User: My antibody Fv covers a mostly helical surface and a short loop on a gammaproteobacterial MarR family transcriptional regulator.

Target: MTDEKTFKIEPCLNLELRKANRVMSQIYDHYLASCGIKTSQYSILRAIYLLRETTNSQLQDILILDQTTLSRGVKPLIRDGFIEVRPGVDRRQKLLALTESGRALFKAAEVCWNDAQKFVSKRLGHDIKNELLKLTHAVVELKR

Starting antibody: VH: EVQLVQSGPELKKPGASVKVSCKASGYTFTDSFMNWVRQAPGQGLEWMGWIDGGTGQTTYADDFKGRFVFSLDTSVSTAYLQISSLKAEDTAVYYCERLPPRSNWGQGTLVTVSS VL: DIQVTQSPSSLSASVGDRVTITCITSTDVRILLNWYQQKPGKVPKLLISGASLLRPGVPSRFSGSGSGTDFTLTISSLQPEDVATYYCLQSRGGLGTFGQGTKVEIK

The predicted pose of the binder on its target:
Amino acid sequence: MTDEKTFKIEPCLNLELRKANRVMSQIYDHYLASCGIKTSQYSILRAIYLLRETTNSQLQDILILDQTTLSRGVKPLIRDGFIEVRPGVDRRQKLLALTESGRALFKAAEVCWNDAQKFVSKRLGHDIKNELLKLTHAVVELKR
Amino acid sequence: EVQLVQSGPELKKPGASVKVSCKASGYTFTDSFMNWVRQAPGQGLEWMGWIDGGTGQTTYADDFKGRFVFSLDTSVSTAYLQISSLKAEDTAVYYCERLPPRSNWGQGTLVTVSS
Amino acid sequence: DIQVTQSPSSLSASVGDRVTITCITSTDVRILLNWYQQKPGKVPKLLISGASLLRPGVPSRFSGSGSGTDFTLTISSLQPEDVATYYCLQSRGGLGTFGQGTKVEIK
């Protein structure tokens, strides 16, 4: 039997990732508050900006989001005039792109995101940051 | 149509407490941040801080750390500002504002602190 | 903490004049500066976010420019309804600082 010196509580890998994500989101949301958006909204804007035009399906794949979660994130940004919907080649397909004001919002938010990136990178250091990227990539690949 | 509706004016004595409410409608409250801004009579705007409508995470300007507390009730899309140990210099209009660029302002709440 | 200095503190101009208001920040805030208008007896309203993005519904005679530490709000042709106090707000790092305001009047 174990005594207190050898007693170990097995960490829940999911809980550890959720705790890490909560803290990271709080940090990024703090910096992004300067632009009135959350990190989840920034991720959507950034993905659309980089793709120029995209589908909901592509965004779901890139962001690892289900349709309901993505729709909740995208609809307010369309309503507020930052994302526009365009018809695709097939009329059933809808394309998302940033408006002029959406690109302006993304550019301001990118400044805020860079401040958050610098803060986190400095506090973690180069080696731990690189291990974080490796670890998270490995977790994402579990479903492939 | 976004609206921020604040609670009515307050007349208080020094040492009392007050709680100002700001009820939001027309947007998803939990996806945005709320500023609190003070304007003393005849003076400029003072940034007090913000609260995250979804998580309750707060940031306060240095002059507003302590007696000033932001809070939420997300079930009714309402932000609160509580001021304890009121002083005469707390006499001001207190505004809530949805953070830019999607800024909307409450109508302001006059808090008067007098003996 | 970031200091924000607005100038002038007040000005008086004729209808049709070009009006320029400046904000200077003590440190680099990139483009994270907003401009607000507060008409007498009214609540403030946002005119410009991100240094230069005009809010929908704001007249095109208003414009903003600058980055880093030096920022300008311009009213290209002053109108009677533009009588107000104007404020800038820097917001870098999730922290805000208002300038002291510029009161604009008609001669």

Advisor: The heavy chain (HC) lies mainly over target residues Gln26 to Lys38 and Asp80, the light chain (LC) along Ser101 to Lys118 and beside Ser34. Numbering is sequential along each chain, and residues without HC or LC are the target's. All structures and outcomes here are computed, not measured.

User: Could HC Trp50Tyr with LC Ile31Thr weaken the interaction? The tryptophan touches His30 and Ala33, the isoleucine Ala108.

Advisor: Yes, the pair is predicted to weaken it greatly. The tyrosine hydrogen-bonds to His30, but the threonine loses Ala108. Reduced hydrophobic coverage probably outweighs the new bond.

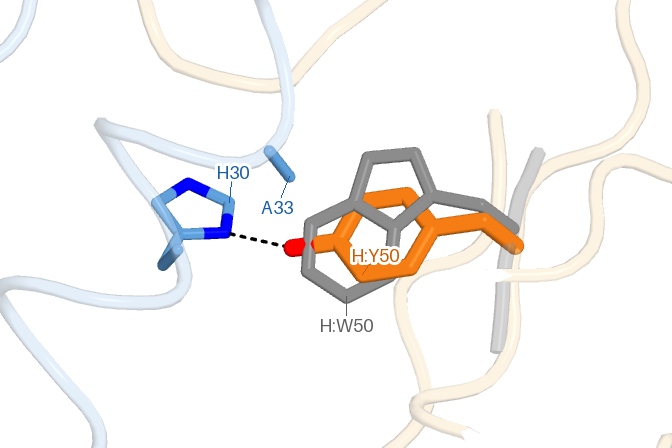
HC Trp50Tyr beside His30 and Ala33, with the old side chain gray, the new orange and target residues blue. The close-ups each come from a single predicted structure, whose polar contacts are dashed; the text follows the consensus of the predictions, so the two can differ.

User: Characterise HC Leu99Asn with LC Leu53Tyr. The first leucine touches Ala33, the second Ser101 and Ala104.

Advisor: Favourable: predicted binding improves, and this becomes the parent for further edits. The asparagine hydrogen-bonds to Ala33's backbone, the tyrosine extends to Glu100, and HC Pro101 gains Cys35. Either the polar pairing or the broader coverage could be responsible.

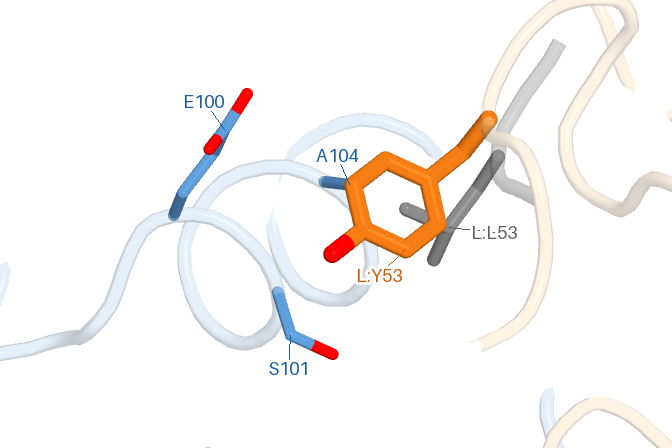
LC Leu53Tyr beside Glu100, Ser101 and Ala104.

User: Does HC Asp52Asn with LC Gly93Phe reduce affinity? The aspartate salt-bridges Lys38 but sits near Asp29; the glycine's backbone hydrogen-bonds to His30.

Advisor: No, predicted affinity rises, and both edits join the parent. The phenylalanine keeps the backbone bond and adds Tyr31 and Asp115. The asparagine gives up both the salt bridge and the repulsion from Asp29. Added packing, charge relief or both may explain the gain.

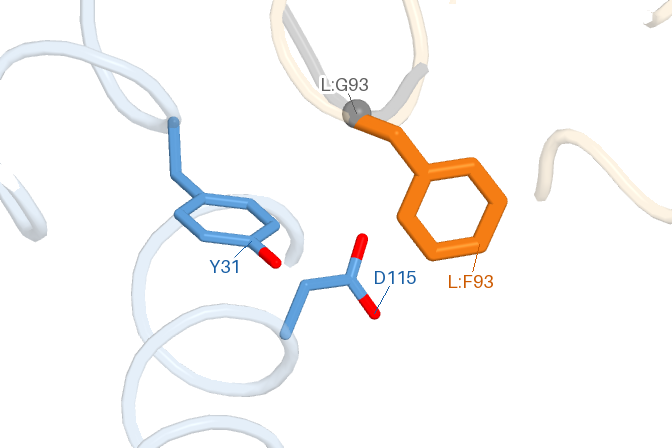
LC Gly93Phe beside Tyr31 and Asp115.

User: Would ordering LC Leu32Phe with LC Ser91Leu give me a better binder? The leucine contacts Ala108, Val111 and Cys112; the serine's backbone bonds to Ser34.

Advisor: No, a far worse one is predicted. The phenylalanine adds Cys35 and the backbone bond survives, but HC Pro101 loses Cys35 and Leu105. The extra bulk may displace that HC loop.

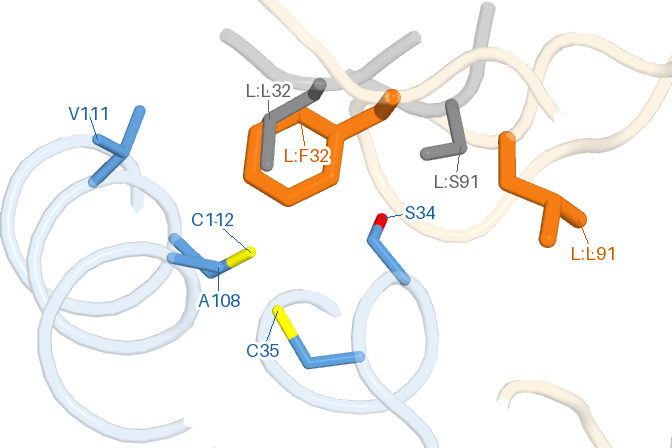
LC Leu32Phe and LC Ser91Leu among Ser34, Cys35, Ala108, Val111 and Cys112.

User: Could LC Ser91Tyr with LC Arg92Phe weaken the interaction? The serine bonds to Ser34, and the arginine salt-bridges Asp115.

Advisor: Yes, a large loss is expected. The tyrosine rests against Ser34 and Cys35, the phenylalanine against Asp115. Packing seems a poor substitute for those polar bonds, even though LC Arg30 takes over the salt bridge.

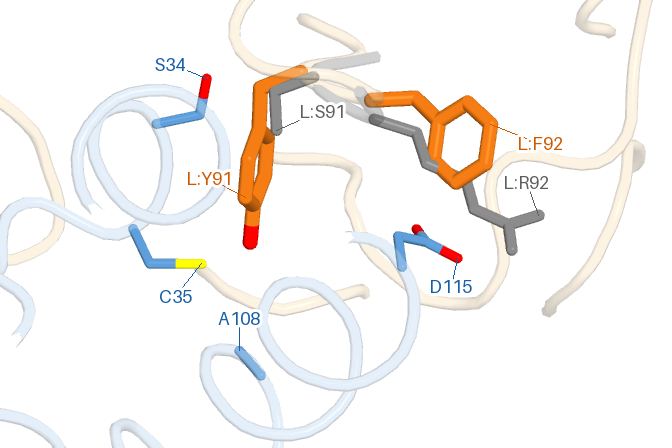
LC Ser91Tyr and LC Arg92Phe near Ser34, Cys35, Ala108 and Asp115.

User: Characterise LC Tyr53Phe with LC Phe93Met. The tyrosine covers Glu100, Ser101 and Ala104; the phenylalanine meets His30, Tyr31 and Asp115.

Advisor: Neutral: predicted binding is about the same, so the parent stays. These contacts all persist, suggesting that LC position 53 needs no hydroxyl and LC position 93 no ring.

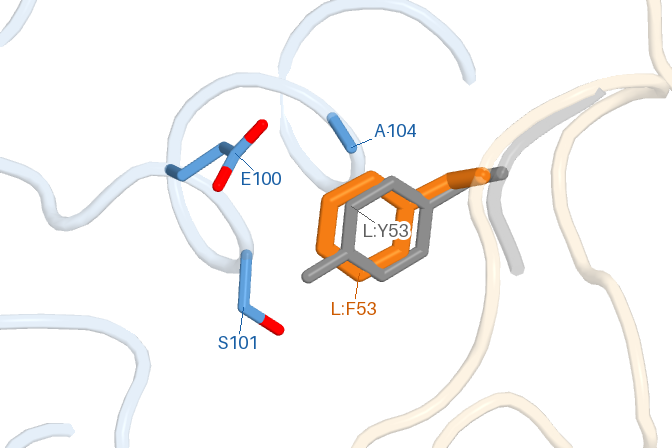
LC Tyr53Phe beside Glu100, Ser101 and Ala104.

User: Does HC Thr30Phe with LC Gly94Leu reduce affinity? The threonine's backbone bonds to Lys38; the glycine only grazes His30, Tyr31 and Ser34.

Advisor: Yes, predicted affinity falls sharply. The Lys38 bond remains, but the leucine presses against His30 and Tyr31, while HC Thr59 loses its His30 packing and HC Gln57 leaves Gln26. Crowding around His30 is a plausible cause.

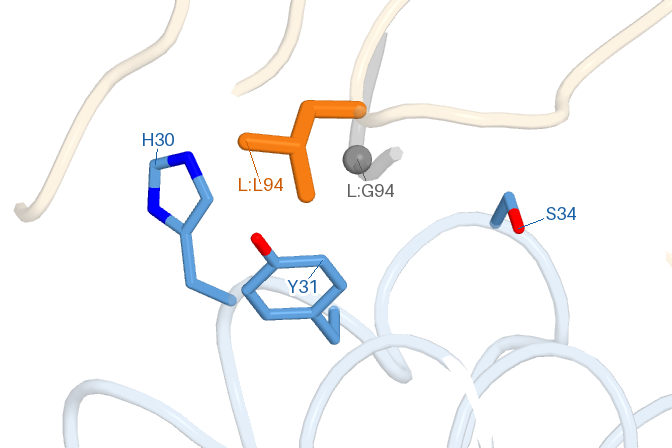
LC Gly94Leu beside His30, Tyr31 and Ser34.

User: Would LC Arg30Tyr with LC Leu32Val give me a better binder? The arginine touches Val111, near the like-charged Lys118; the leucine spans Ala108, Val111 and Cys112.

Advisor: No, a worse one is predicted. The tyrosine keeps Val111 without the repulsion, but the shorter valine misses Ala108, which may cost more than the charge relief returns.

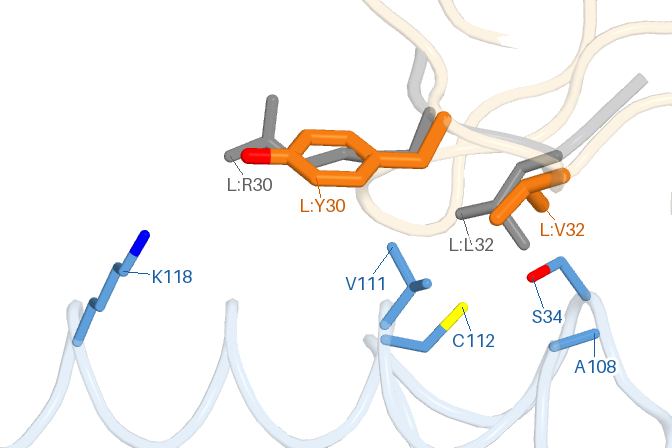
LC Leu32Val and LC Arg30Tyr near Ser34, Ala108, Val111, Cys112 and Lys118.

User: Could LC Leu32Ile with LC Gly94Leu weaken the interaction? These replace the same leucine on Ala108, Val111 and Cys112, and the glycine near His30.

Advisor: Yes, severely, according to the prediction. The isoleucine retains those contacts, but the new leucine meets His30 and Tyr31, and HC Gln57 and HC Thr59 lose the same contacts as before. That repetition casts suspicion on LC Gly94Leu.

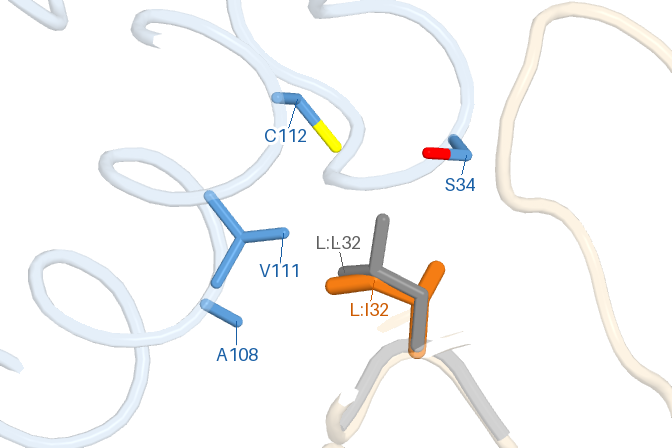
LC Leu32Ile beside Ser34, Ala108, Val111 and Cys112.

User: Characterise HC Gln57Ser with HC Asn99Tyr. The old residues hydrogen-bond to the backbones of Gln26 and Ala33, respectively.

Advisor: Unfavourable: predicted binding suffers greatly. The complex cannot be modelled reliably, so contacts offer no explanation. Serine may be too short, or tyrosine too bulky.

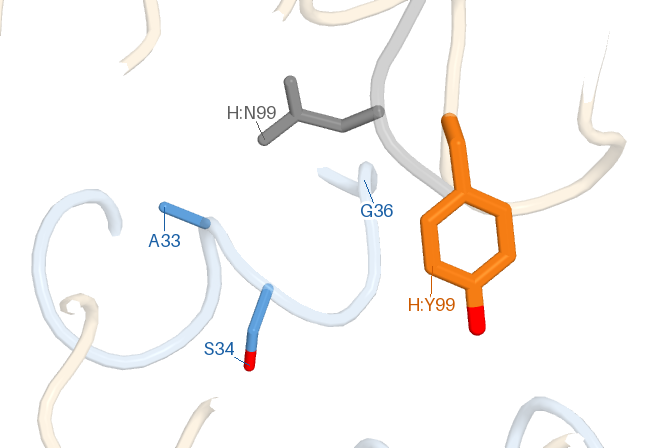
HC Asn99Tyr near Ala33, Ser34 and Gly36.

User: Does HC Arg102Glu with LC Leu95Val reduce affinity? The arginine salt-bridges Asp80 and bonds to Gly36's backbone; the leucine brushes Ser34.

Advisor: Yes, computed affinity drops. The glutamate touches Phe82 but loses both bonds and puts negative charge beside Asp80, the likely problem. The valine makes no lasting contact.

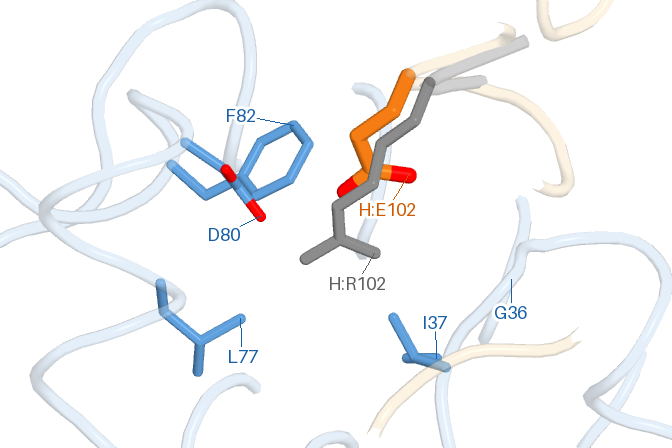
HC Arg102Glu among Gly36, Ile37, Leu77, Asp80 and Phe82.

User: Would the reversions HC Asn99Leu and LC Tyr53Leu give me a better binder? The asparagine bonds to Ala33; the tyrosine covers Glu100, Ser101 and Ala104.

Advisor: No, a worse one is expected. HC Leu99 touches Ala33 and Gly36 without the hydrogen bond, and LC Leu53 reaches only Ala104. This supports the earlier pair without separating their contributions.

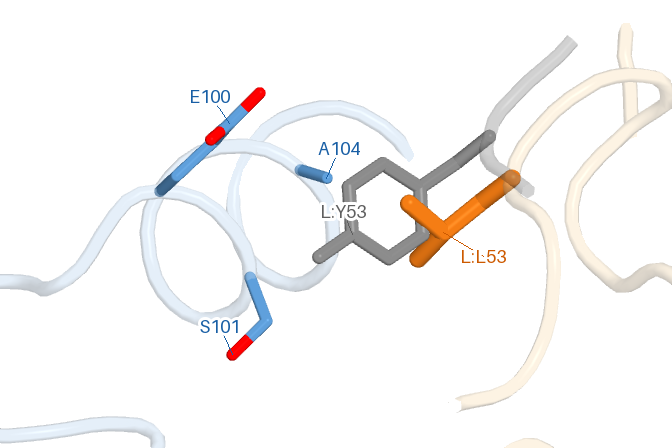
LC Tyr53Leu beside Glu100, Ser101 and Ala104.

User: Could HC Arg98Val with LC Leu95Ile weaken the interaction? This arginine also salt-bridges Asp80, while the leucine skims Ser34.

Advisor: Yes, weakening is predicted. Neither replacement holds a steady contact, and HC Arg102 loses its Gly36 bond. Asp80 appears to favour having both arginines nearby.

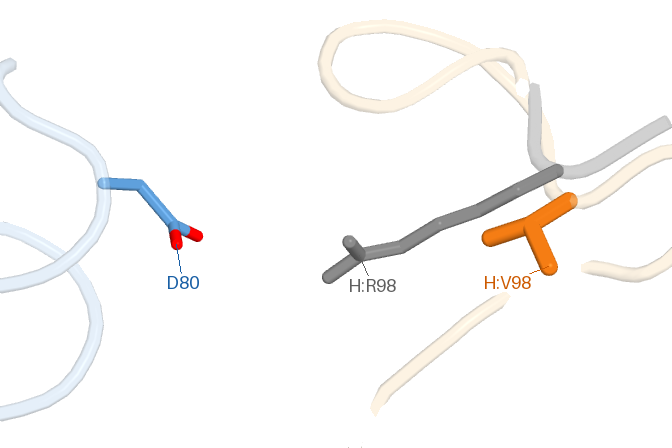
HC Arg98Val beside Asp80.

User: Characterise HC Phe33Arg with LC Ile31Tyr. The phenylalanine nestles among Asp29, Ala33, Gly36, Ile37 and Lys38; the isoleucine touches Ala108.

Advisor: Strongly unfavourable for predicted binding. No dependable arrangement emerges, so the cause is uncertain, though arginine would replace a well-packed ring with positive charge near Lys38.

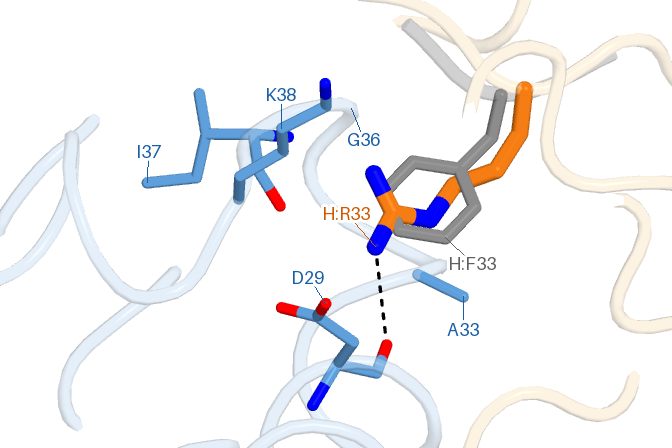
HC Phe33Arg near Asp29, Ala33, Gly36, Ile37 and Lys38.

User: Does HC Phe33Ser with LC Gly94Glu reduce affinity? These replace that same ring and the glycine bordering His30, Tyr31 and Ser34.

Advisor: Yes, predicted affinity falls steeply, and the antibody's placement is again uncertain. Serine might leave a hollow, while glutamate might crowd a tight space.

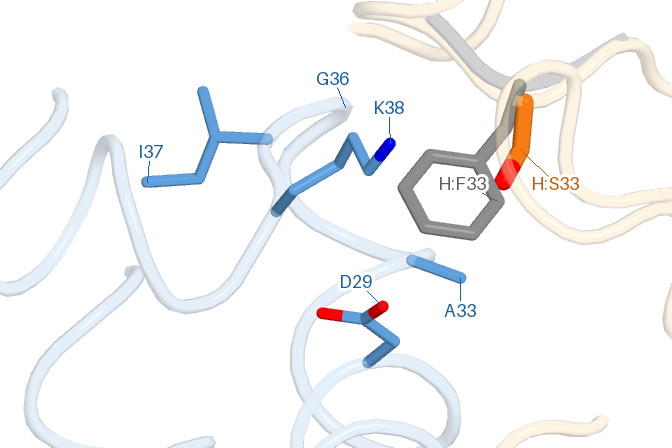
HC Phe33Ser, laid onto the parent's pose, near Asp29, Ala33, Gly36, Ile37 and Lys38.

User: Would LC Ile31Phe with LC Gly94Ala give me a better binder? The isoleucine rests on Ala108, the glycine beside His30.

Advisor: No, a much worse one is predicted. The phenylalanine adds Lys107 and Val111, and the alanine touches His30, but LC Phe93 loses its His30 bond and HC Pro101 loses Cys35. Even a methyl group may be too much at LC position 94.

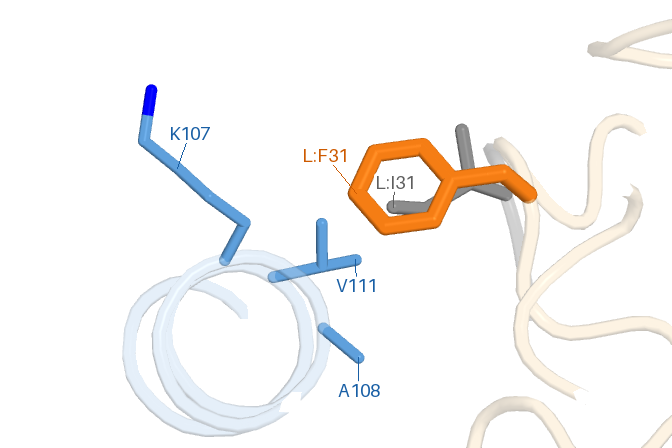
LC Ile31Phe beside Lys107, Ala108 and Val111.

User: Which design is best overall?

Advisor: The parent carrying HC Asp52Asn, HC Leu99Asn, LC Leu53Tyr and LC Gly93Phe. Its interface is confidently modelled, and it is predicted to bind far better than the start.

Final antibody: VH: EVQLVQSGPELKKPGASVKVSCKASGYTFTDSFMNWVRQAPGQGLEWMGWINGGTGQTTYADDFKGRFVFSLDTSVSTAYLQISSLKAEDTAVYYCERNPPRSNWGQGTLVTVSS VL: DIQVTQSPSSLSASVGDRVTITCITSTDVRILLNWYQQKPGKVPKLLISGASYLRPGVPSRFSGSGSGTDFTLTISSLQPEDVATYYCLQSRFGLGTFGQGTKVEIK

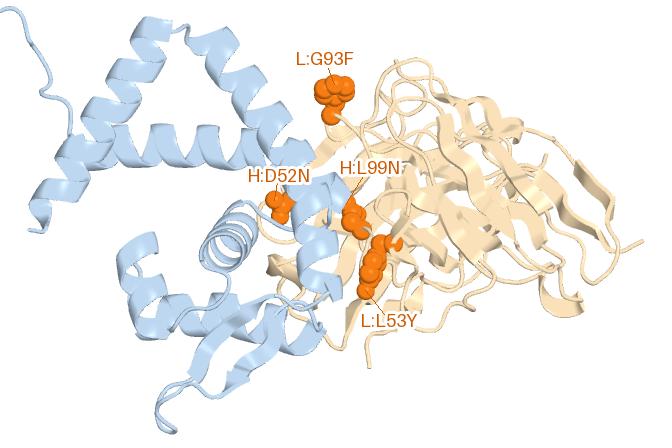
The final complex, with the target pale blue, the antibody pale orange and the changed side chains as orange spheres.

User: What does this target want from a binder?

Advisor: The predictions favour aromatic HC Phe33 and HC Trp50 around Ala33, with HC Asn99 bonding to its backbone and HC Gln57 to that of Gln26. They favour positive charge facing two acids: HC Arg98 and HC Arg102 at Asp80, and LC Arg92 at Asp115. Neutral HC Asn52 appears acceptable between Asp29 and Lys38.

For packing, they favour LC Ile31 and LC Leu32 around Ala108, tyrosine or phenylalanine at LC position 53, and phenylalanine or methionine at LC position 93.

Because the edits come in pairs, each preference is an inference. With that caveat, the predictions advise against bulk at LC Ser91, negative charge beside Asp80, losing the HC Phe33 ring, and adding a side chain at LC Gly94.